The target is a bacterial transcriptional regulator of the MarR family, from Pseudomonadota. The binder is a 67-residue miniprotein whose two helices are joined by a loop. All structures and binding effects described here come from prediction, and none from a laboratory experiment.

Target sequence: MSLPLRSASPCIASAMRAASRRLTLLYDEVMAPSGLRLTQFGILAELERRASEPPTVSELAEILTMERSALGQSLRTLETDGLVALGRDQRDARRRPVRLTPAGRKAAARARPYWEKAHAQFSRFYGDAAALSELRSTLRDIAENRALADAFARRD

Starting binder: MTKEEARELREAGEALEEVLDKAQDELWKEIDETGERTPEDRAEERALFRMGNAATYFVIAMEEAER

Co-folded model of the target and the binder:
Amino acid sequence: MSLPLRSASPCIASAMRAASRRLTLLYDEVMAPSGLRLTQFGILAELERRASEPPTVSELAEILTMERSALGQSLRTLETDGLVALGRDQRDARRRPVRLTPAGRKAAARARPYWEKAHAQFSRFYGDAAALSELRSTLRDIAENRALADAFARRD
Amino acid sequence: MTKEEARELREAGEALEEVLDKAQDELWKEIDETGERTPEDRAEERALFRMGNAATYFVIAMEEAER
């Protein structure tokens, strides 16, 4: 007797992980002509928003809710391609700001129409702008709400 | 607008991009060397990014007109 190839688990964390992987694959397919994957575009876009206050790798990982090692791998690829640069802090060598290079700024600008196309395709399929906005707000709260993290930490 | 005019404008926009890119790199080099990012530096960085983005979107628009 074989089990279904899809999980029927009620676990919210598992469902969110599956949805995230599915959307990433769909967005990457639409964004392929740009030369950037969704994760890479997300990193460059966040750095663009922070051009006057470049974050460290640790700060960027927190902002994007990424594991430090996964972000590091992405940043190495982007740095090899000349799209980001790690700066220096003479007072603390461990504190290295991540900045968007001029090439990275241009790459993000040219990728943005493809991201907008993928986003429009997803939004149209969903069909309800209000429900999508509510979903986005809930997911952002889960990702960023310190009270949630504090509640889990109190168990210790 | 003719395709020739669009090509000429695209090339002018690309030249502007190059100037802004150099200014941005020079500012970052200066900040890295001094180790300080003043409020004036932050304002200049923001202005250079805005101008660079405008130039790039202008270039993209001229590329479309050139097709």
């Amino acid at each position: 007797m074989s089990l279904p190839l899809r999980s029927a688990s009620p676990c919210i964390a598992s469902a969110m992980r599956a949805a995230s992987r599915r959307l990433t694959l769909l967005y990457d397919e639409v964004m392929a002509p740009s030369g950037l994957r969704l994760t890479q575009f997300g990193i460059l876009a966040e750095l663009e928003r922070r051009a006057s206050e470049p974050p460290t790798v640790s700060e960027l990982a927190e902002i994007l809710t990424m594991e430090r090692s996964a972000l590091g791998q992405s940043l190495r690829t982007l740095e090899t391609d000349g799209l980001v640069a790690l700066g220096r802090d003479q007072r603390d060598a461990r504190r290295r700001p991540v900045r968007l290079t001029p090439a990275g700024r241009k790459a993000a600008a040219r990728a943005r129409p493809y991201w907008e196309k993928a986003h429009a395709q997803f939004s149209r399929f969903y069909g309800d702008a209000a429900a999508l906005s509510e979903l986005r707000s809930t997911l952002r709260d889960i990702a960023e709400n310190r009270a949630l993290a504090d509640a889990f930490a109190r168990r210790d | 607008m003719t395709k020739e005019e669009a090509r000429e404008l695209r090339e002018a926009g690309e030249a502007l991009e190059e100037v802004l890119d150099k200014a941005q790199d020079e500012l970052w080099k200066e900040i890295d060397e001094t180790g300080e990012r003043t409020p004036e530096d932050r304002a200049e960085e923001r202005a250079l990014f805005r101008m660079g983005n405008a130039a790039t979107y202008f270039v993209i628009a001229m590329e479309e007109a050139e097709r």

The site includes target E48, P102, R105, K106, A109 and R110 in helices, R99 and L100 in a strand, and loop residues A51 to P54, G87 to R91 and T101. Each mutant is made from, and compared with, the current lead, which at first is the starting binder. Edited positions always belong to the binder.

What follows from E to D at position 17, R to F at position 42 and E to P at position 63? E17, in the first helix, grazes target K106. In the second helix, R42 rests on target S52 and E63 forms a salt bridge with target R110.

Result: Predicted binding is greatly reduced, and no reliable pose emerges. Proline removes a charge and may distort the helix, though its share of the loss is unknown.

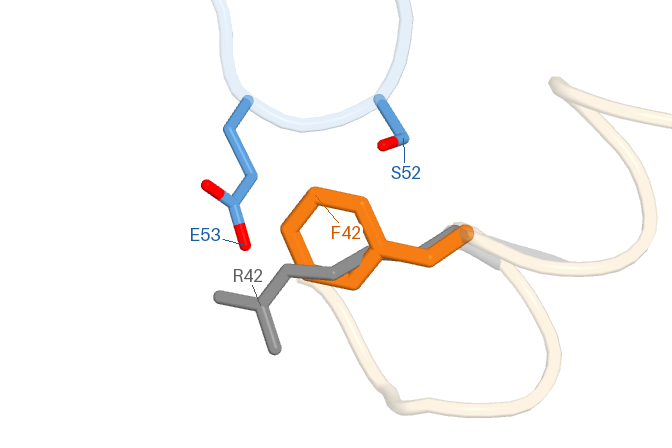
R to F at position 42, overlaid on the lead's pose near target S52 and E53, with the old side chain gray, the new one orange and target residues blue. These views use one predicted model apiece and draw its polar contacts as dashes; the description keeps to bonds found in a majority of the models.

How does the binder fare with E to N at position 17, E to M at position 45 and N to H at position 53? E17 brushes target K106, and second-helix E45 brushes target A51 and S52. Nearby, N53 hydrogen-bonds to target E48 and R105.

Result: The mutant has much reduced predicted binding and no dependable placement. Histidine may be too bulky beside target R105, but the edits cannot be separated.

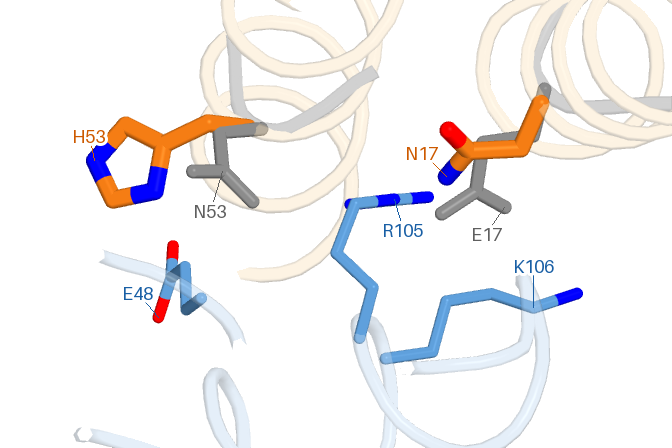
N to H at position 53 and E to N at position 17, overlaid on the lead's pose by target E48, R105 and K106.

What if the edits are E to M at position 17, R to M at position 42 and E to L at position 63? The old side chains meet target K106 (faintly), S52 and R110, respectively.

Result: Predicted binding is sharply reduced, with the pose uncertain. All the replacements are nonpolar, which probably suits this charged surface poorly.

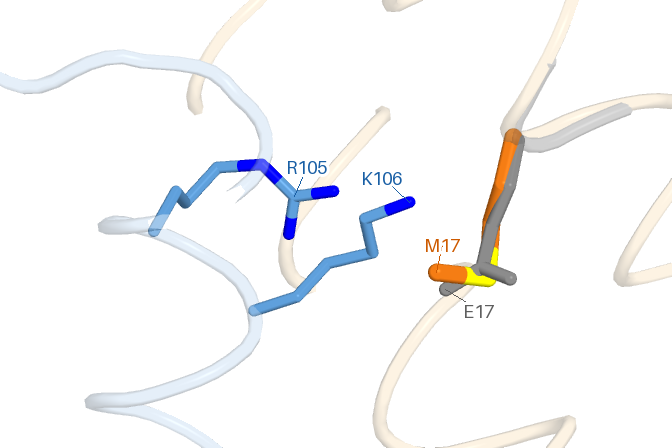
E to M at position 17, overlaid on the lead's pose beside target R105 and K106.

What does R to Y at position 42 do alone? The arginine lies against target S52.

Result: This edit greatly reduces predicted binding and leaves no trustworthy pose. A rigid ring may fit the target loop less well than a flexible, positive chain, especially with acidic target E53 close by.

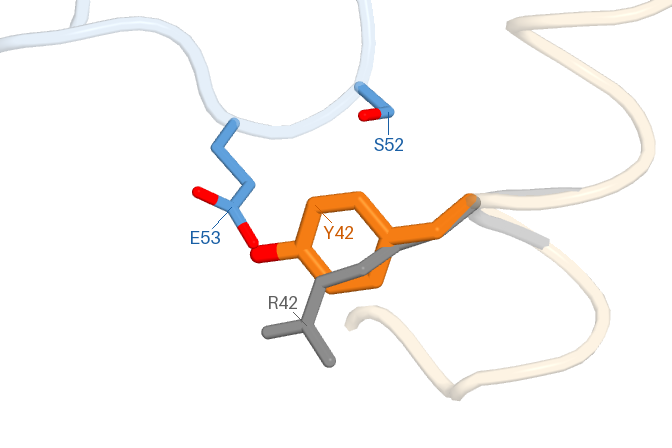
R to Y at position 42, overlaid on the lead's pose near target S52 and E53.

What comes of E to K at position 17, R to E at position 42 and E to W at position 45? E17 skims target K106, R42 packs against target S52, and E45 skims target A51 and S52.

Result: Predicted binding is heavily reduced, and the binder cannot be placed reliably. Both charge reversals could bring like charges together, and tryptophan may crowd the target loop.

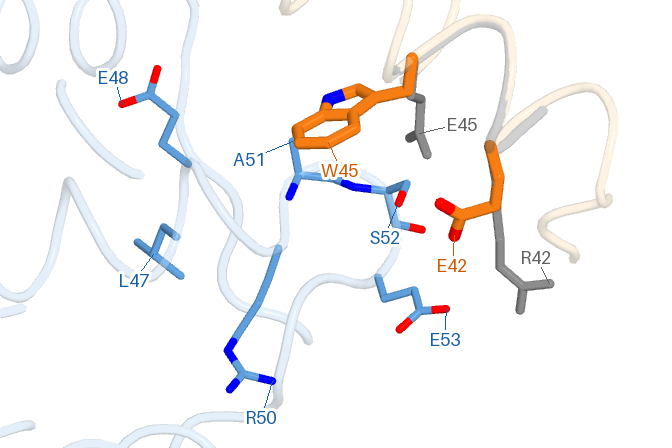
E to W at position 45 and R to E at position 42, overlaid on the lead's pose along target L47, E48 and R50 to E53.

What is the effect of E to D at position 17 by itself? The glutamate only just reaches target K106.

Result: Predicted binding is reduced. Binder D17 forms a salt bridge with target R105, and binder Y57 gains a hydrogen bond to target R112, so the contacts do not explain the loss. It is milder than in the first mutant, suggesting that the other edits there added harm.

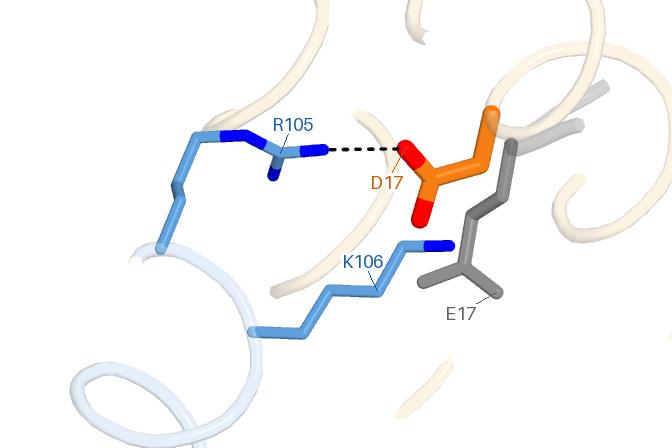
E to D at position 17, with target R105 and K106.

How do E to S at position 17, R to M at position 37 and E to K at position 45 play out? The old residues make only light contact: E17 with target K106, loop residue R37 with target S52 and P54, and E45 with target A51 and S52.

Result: The mutant shows reduced predicted binding and no settled pose. These charges may matter even at a distance, although no single edit can be blamed.

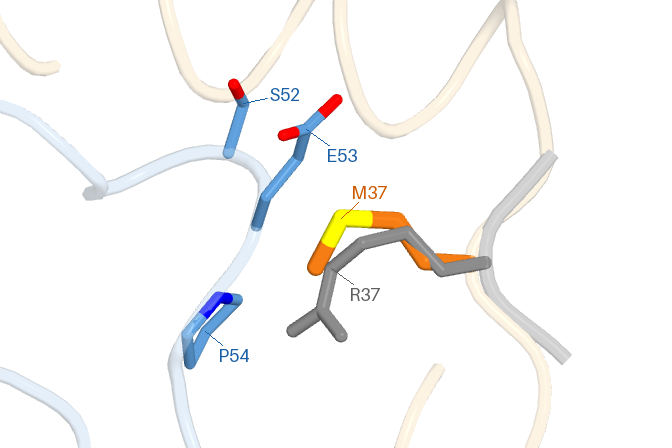
R to M at position 37, overlaid on the lead's pose near target S52, E53 and P54.

What happens with R to Q at position 46, G to A at position 52 and N to S at position 53, all in the second helix? R46 grazes target S52, the G52 backbone hydrogen-bonds to target R105, and N53 hydrogen-bonds to target E48 and R105.

Result: Predicted binding is improved, and this mutant becomes the current lead. Binder Q46 packs against target S52 and binder A52 against target R105, while binder S53 keeps only faint contact with target E48 and R105. Binder E17 now rests on target K106, and binder R37 hydrogen-bonds to the backbone of target S52, though it also nears the like charge of target R99. Closer packing and alanine's preference for helices may outweigh the lost hydrogen bonds, but the credit belongs to the set.

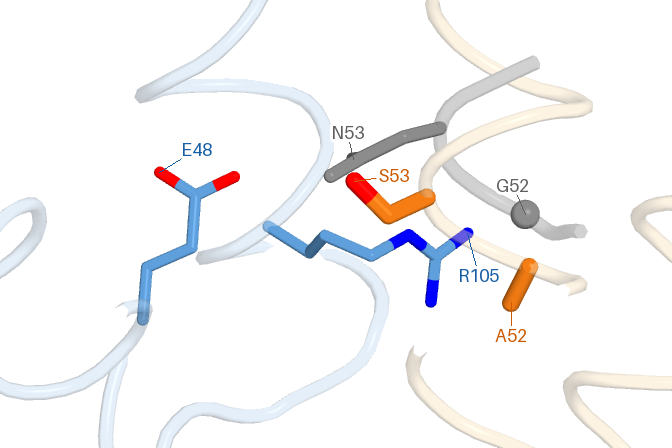
N to S at position 53 and G to A at position 52, with target E48 and R105.

Where do G to A at position 35, E to R at position 45 and Y to N at position 57 take the design? G35, in the loop, brushes target Q90, and E45 brushes target A51, P54 and R99. Second-helix Y57 lies on target A109 and hydrogen-bonds to target R112.

Result: Predicted binding is strongly reduced, with no convincing pose. Arginine might repel target R99, and losing glycine might strain the binder's loop.

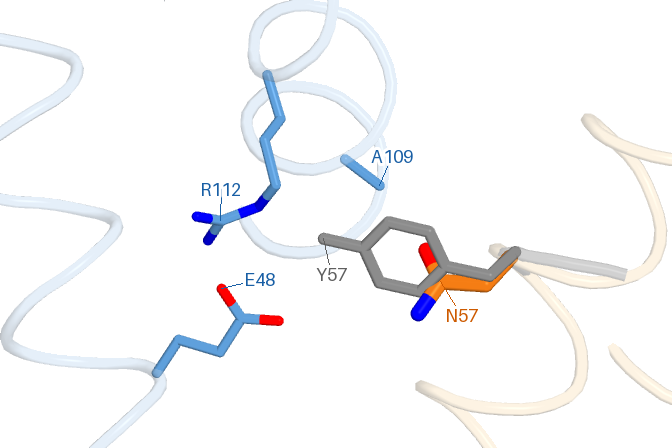
Y to N at position 57, overlaid on the lead's pose by target E48, A109 and R112.

What does F to T at position 49 do? The ring, midway along the second helix, nestles against target E48, A51, L100 and R105.

Result: A large reduction in predicted binding follows. Binder T49 reaches only target A51. The position probably needs a broad hydrophobic side chain to span this patch.

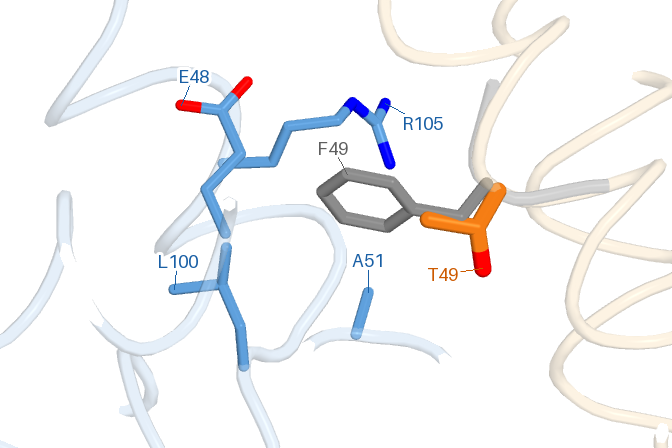
F to T at position 49, among target E48, A51, L100 and R105.

What is the outcome of D to E at position 21, Q to T at position 24 and G to A at position 35? In the first helix, D21 packs on target P102 and forms salt bridges with target R105 and K106, while Q24 skims target P102 and R105. G35 skims target Q90.

Result: Predicted binding is greatly reduced. Binder E21 keeps the aspartate's contacts, but T24 and A35 have no lasting ones. Binder E17 leaves target K106, and the backbone of binder A52 gains a hydrogen bond to target R105. These modest shifts do not readily explain so large a loss.

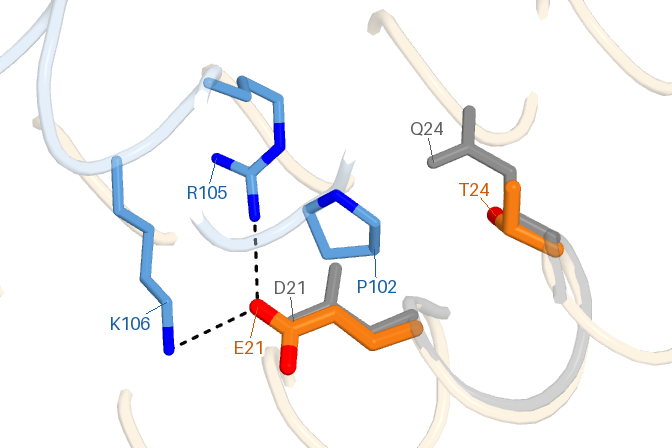
D to E at position 21 and Q to T at position 24, with target P102, R105 and K106.

What about R to L at position 37, R to K at position 42 and I to V at position 60? R37 hydrogen-bonds to the backbone of target S52, pairs with target E53 and sits near target R99. R42 grazes target S52 and E53, and second-helix I60 covers target A109 and R110.

Result: Together the edits sharply reduce predicted binding. Binder L37 loses touch with the target, V60 keeps only target A109, and W28 comes off target T101 and P102. Binder K42 gains a salt bridge with target E53 and Y57 a hydrogen bond to target E48, apparently too little to compensate.

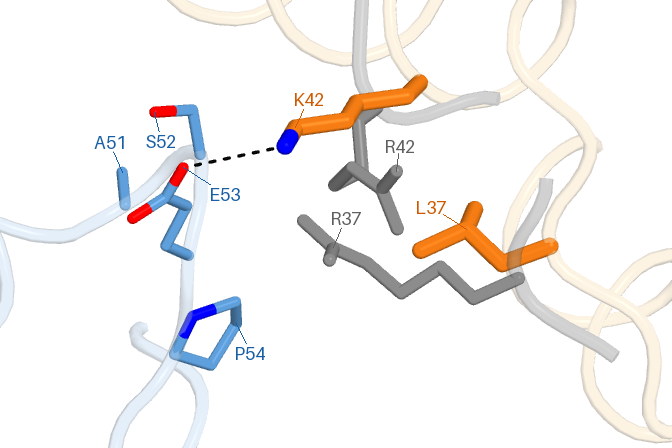
R to L at position 37 and R to K at position 42, along target A51 to P54.

How does the design respond to Q to N at position 24, S to V at position 53 and E to I at position 63? Q24 lightly touches target P102 and R105, S53 lightly touches target E48 and R105, and E63 pairs with target R110.

Result: Predicted binding is much reduced, and the pose is unresolved. Losing the salt bridge and putting nonpolar valine between charged residues are both plausible causes.

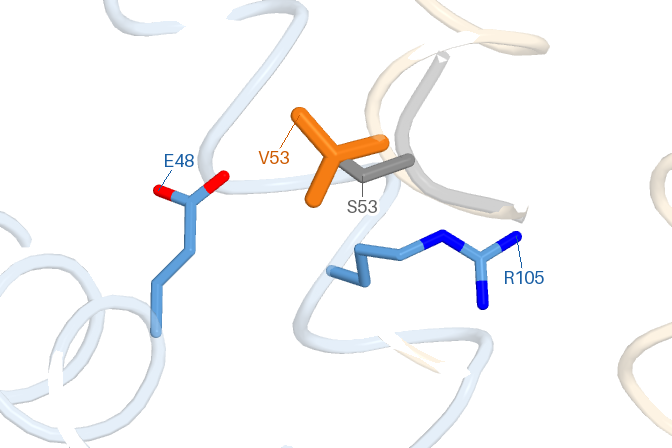
S to V at position 53, overlaid on the lead's pose near target E48 and R105.

What follows from E to D at position 33, F to K at position 49 and I to P at position 60? First-helix E33 brushes target Q90, F49 lies against target E48, A51, L100 and R105, and I60 against target A109 and R110.

Result: The mutant has greatly reduced predicted binding and no credible pose. Lysine removes the ring already seen to matter, and proline probably disrupts the second helix.

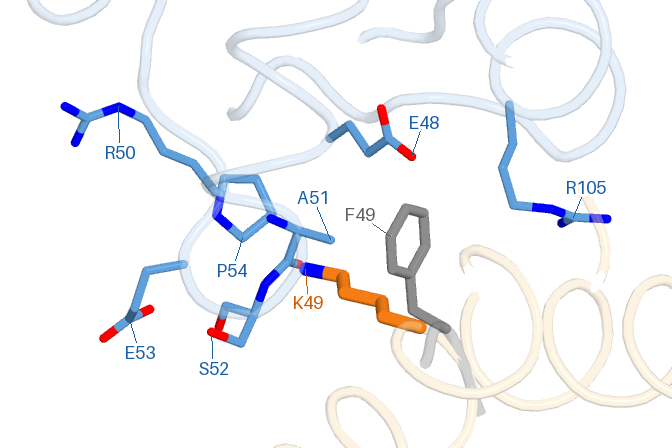
F to K at position 49, overlaid on the lead's pose by target E48, R50 to P54 and R105.

What does D to E at position 25 do? This first-helix aspartate just grazes target P102.

Result: The edit improves predicted binding and is carried forward in the current lead. Binder E25 packs against target P102, probably because its extra methylene reaches the proline ring. Binder R37 also no longer sits close to the like charge of target R99.

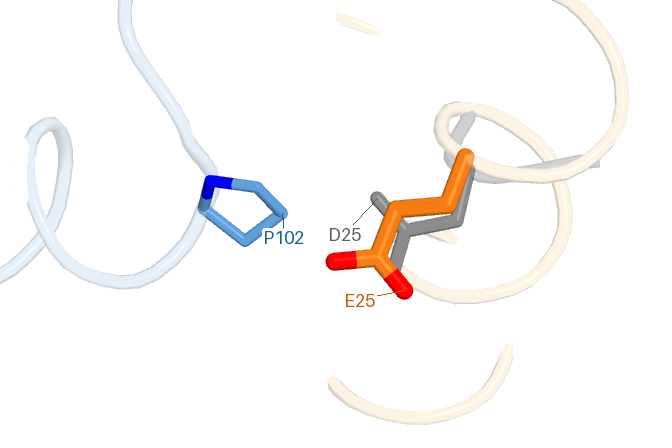
D to E at position 25, with target P102.

What comes of D to E at position 21, R to L at position 37 and E to D at position 45? D21 rests on target P102 and pairs with target R105 and K106. R37 hydrogen-bonds to the backbone of target S52, and E45 skims target A51, S52 and P54.

Result: Predicted binding is heavily reduced, with no reliable placement. Leucine cannot make the arginine's side-chain hydrogen bonds. Both it and E21 appear in earlier losing mutants, but neither is tested alone.

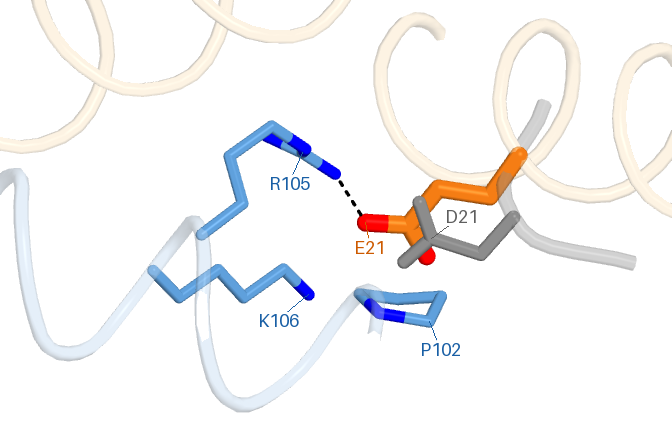
D to E at position 21, with target P102, R105 and K106.

How does the binder fare with I to Y at position 31, E to D at position 45 and A to R at position 52? First-helix I31 brushes target R99, E45 brushes target A51, S52 and P54, and A52 packs against target R105.

Result: Predicted binding is strongly reduced and the pose is in doubt. A long, positive side chain at position 52 could both crowd and repel target R105.

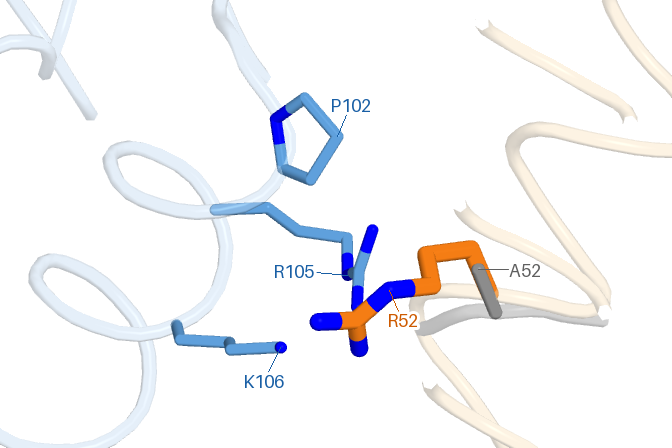
A to R at position 52, overlaid on the lead's pose by target P102, R105 and K106.

What if the edits are E to R at position 45, V to F at position 59 and E to D at position 63? E45 grazes target A51, S52 and P54. Along the same helix, V59 grazes target R110 and E63 forms a salt bridge with it.

Result: There is a large reduction in predicted binding, and no dependable pose. Aspartate may fall short of target R110, while the two larger residues may not fit.

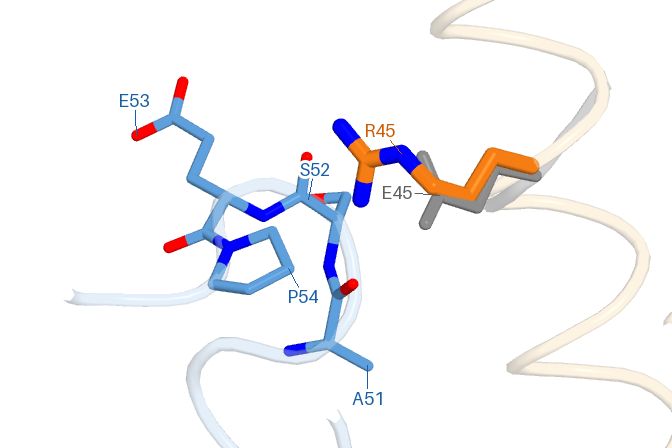
E to R at position 45, overlaid on the lead's pose along target A51 to P54.

What happens with E to D at position 18, D to Q at position 41 and Y to I at position 57? Neither first-helix E18 nor second-helix D41 touches the target consistently. Y57 lies on target A109 and hydrogen-bonds to target R112.

Result: Predicted binding is improved, and these edits join the current lead. None of the new residues makes lasting contact with the target, so the contacts do not explain the gain. They do suggest that the tyrosine's interactions are dispensable.

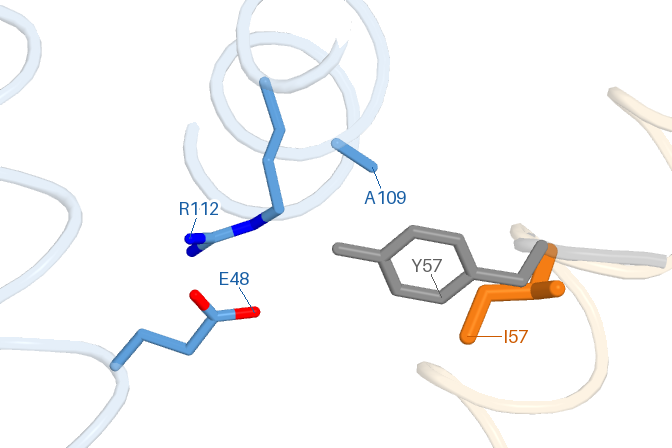
Y to I at position 57, with target E48, A109 and R112.

That last mutant is the best design overall, with greatly improved predicted binding over the start and a confidently modelled interface. It differs from the start by D18, E25, Q41, Q46, A52, S53 and I57.

Final binder: MTKEEARELREAGEALEDVLDKAQEELWKEIDETGERTPEQRAEEQALFRMASAATIFVIAMEEAER

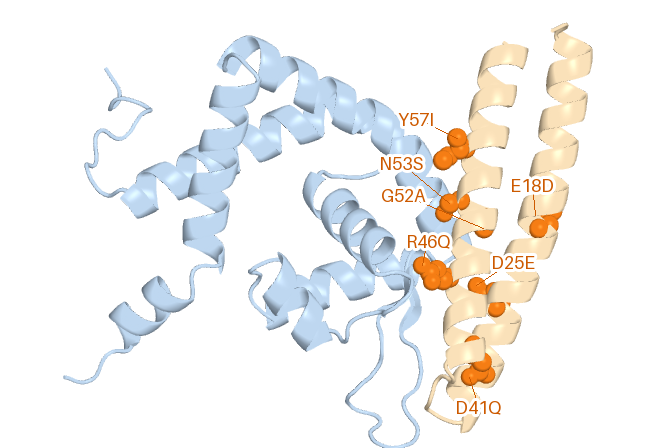
The final complex, with the target pale blue, the binder pale orange and side chains that differ from the start as orange spheres.

Against this target, the predictions favor a hydrophobic center ringed by complementary charges. Binder F49 supplies a broad ring against target E48, A51, L100 and R105. Binder W28 covers target R99, T101 and P102, and I60 covers target A109 and R110. Around target R105, the favored design has small residues at binder positions 52 and 53, and a hydrogen bond from binder T56.

Acidic binder residues meet the target's basic ones: D21 pairs with target R105 and K106, D32 with target R99, E36 with target R91 and E63 with target R110. Glutamate is preferred to aspartate at position 17, against target K106, and at position 25, against target P102. The target's S52 and E53 loop takes positive or polar partners, namely binder R37, R42 and Q46.

The clearest things to avoid are a small side chain in place of F49 and an aromatic ring in place of R42. The predictions also disfavor helix prolines, bulk beside target R105, and removal or reversal of the paired charges, although that evidence comes from combined edits and is less certain.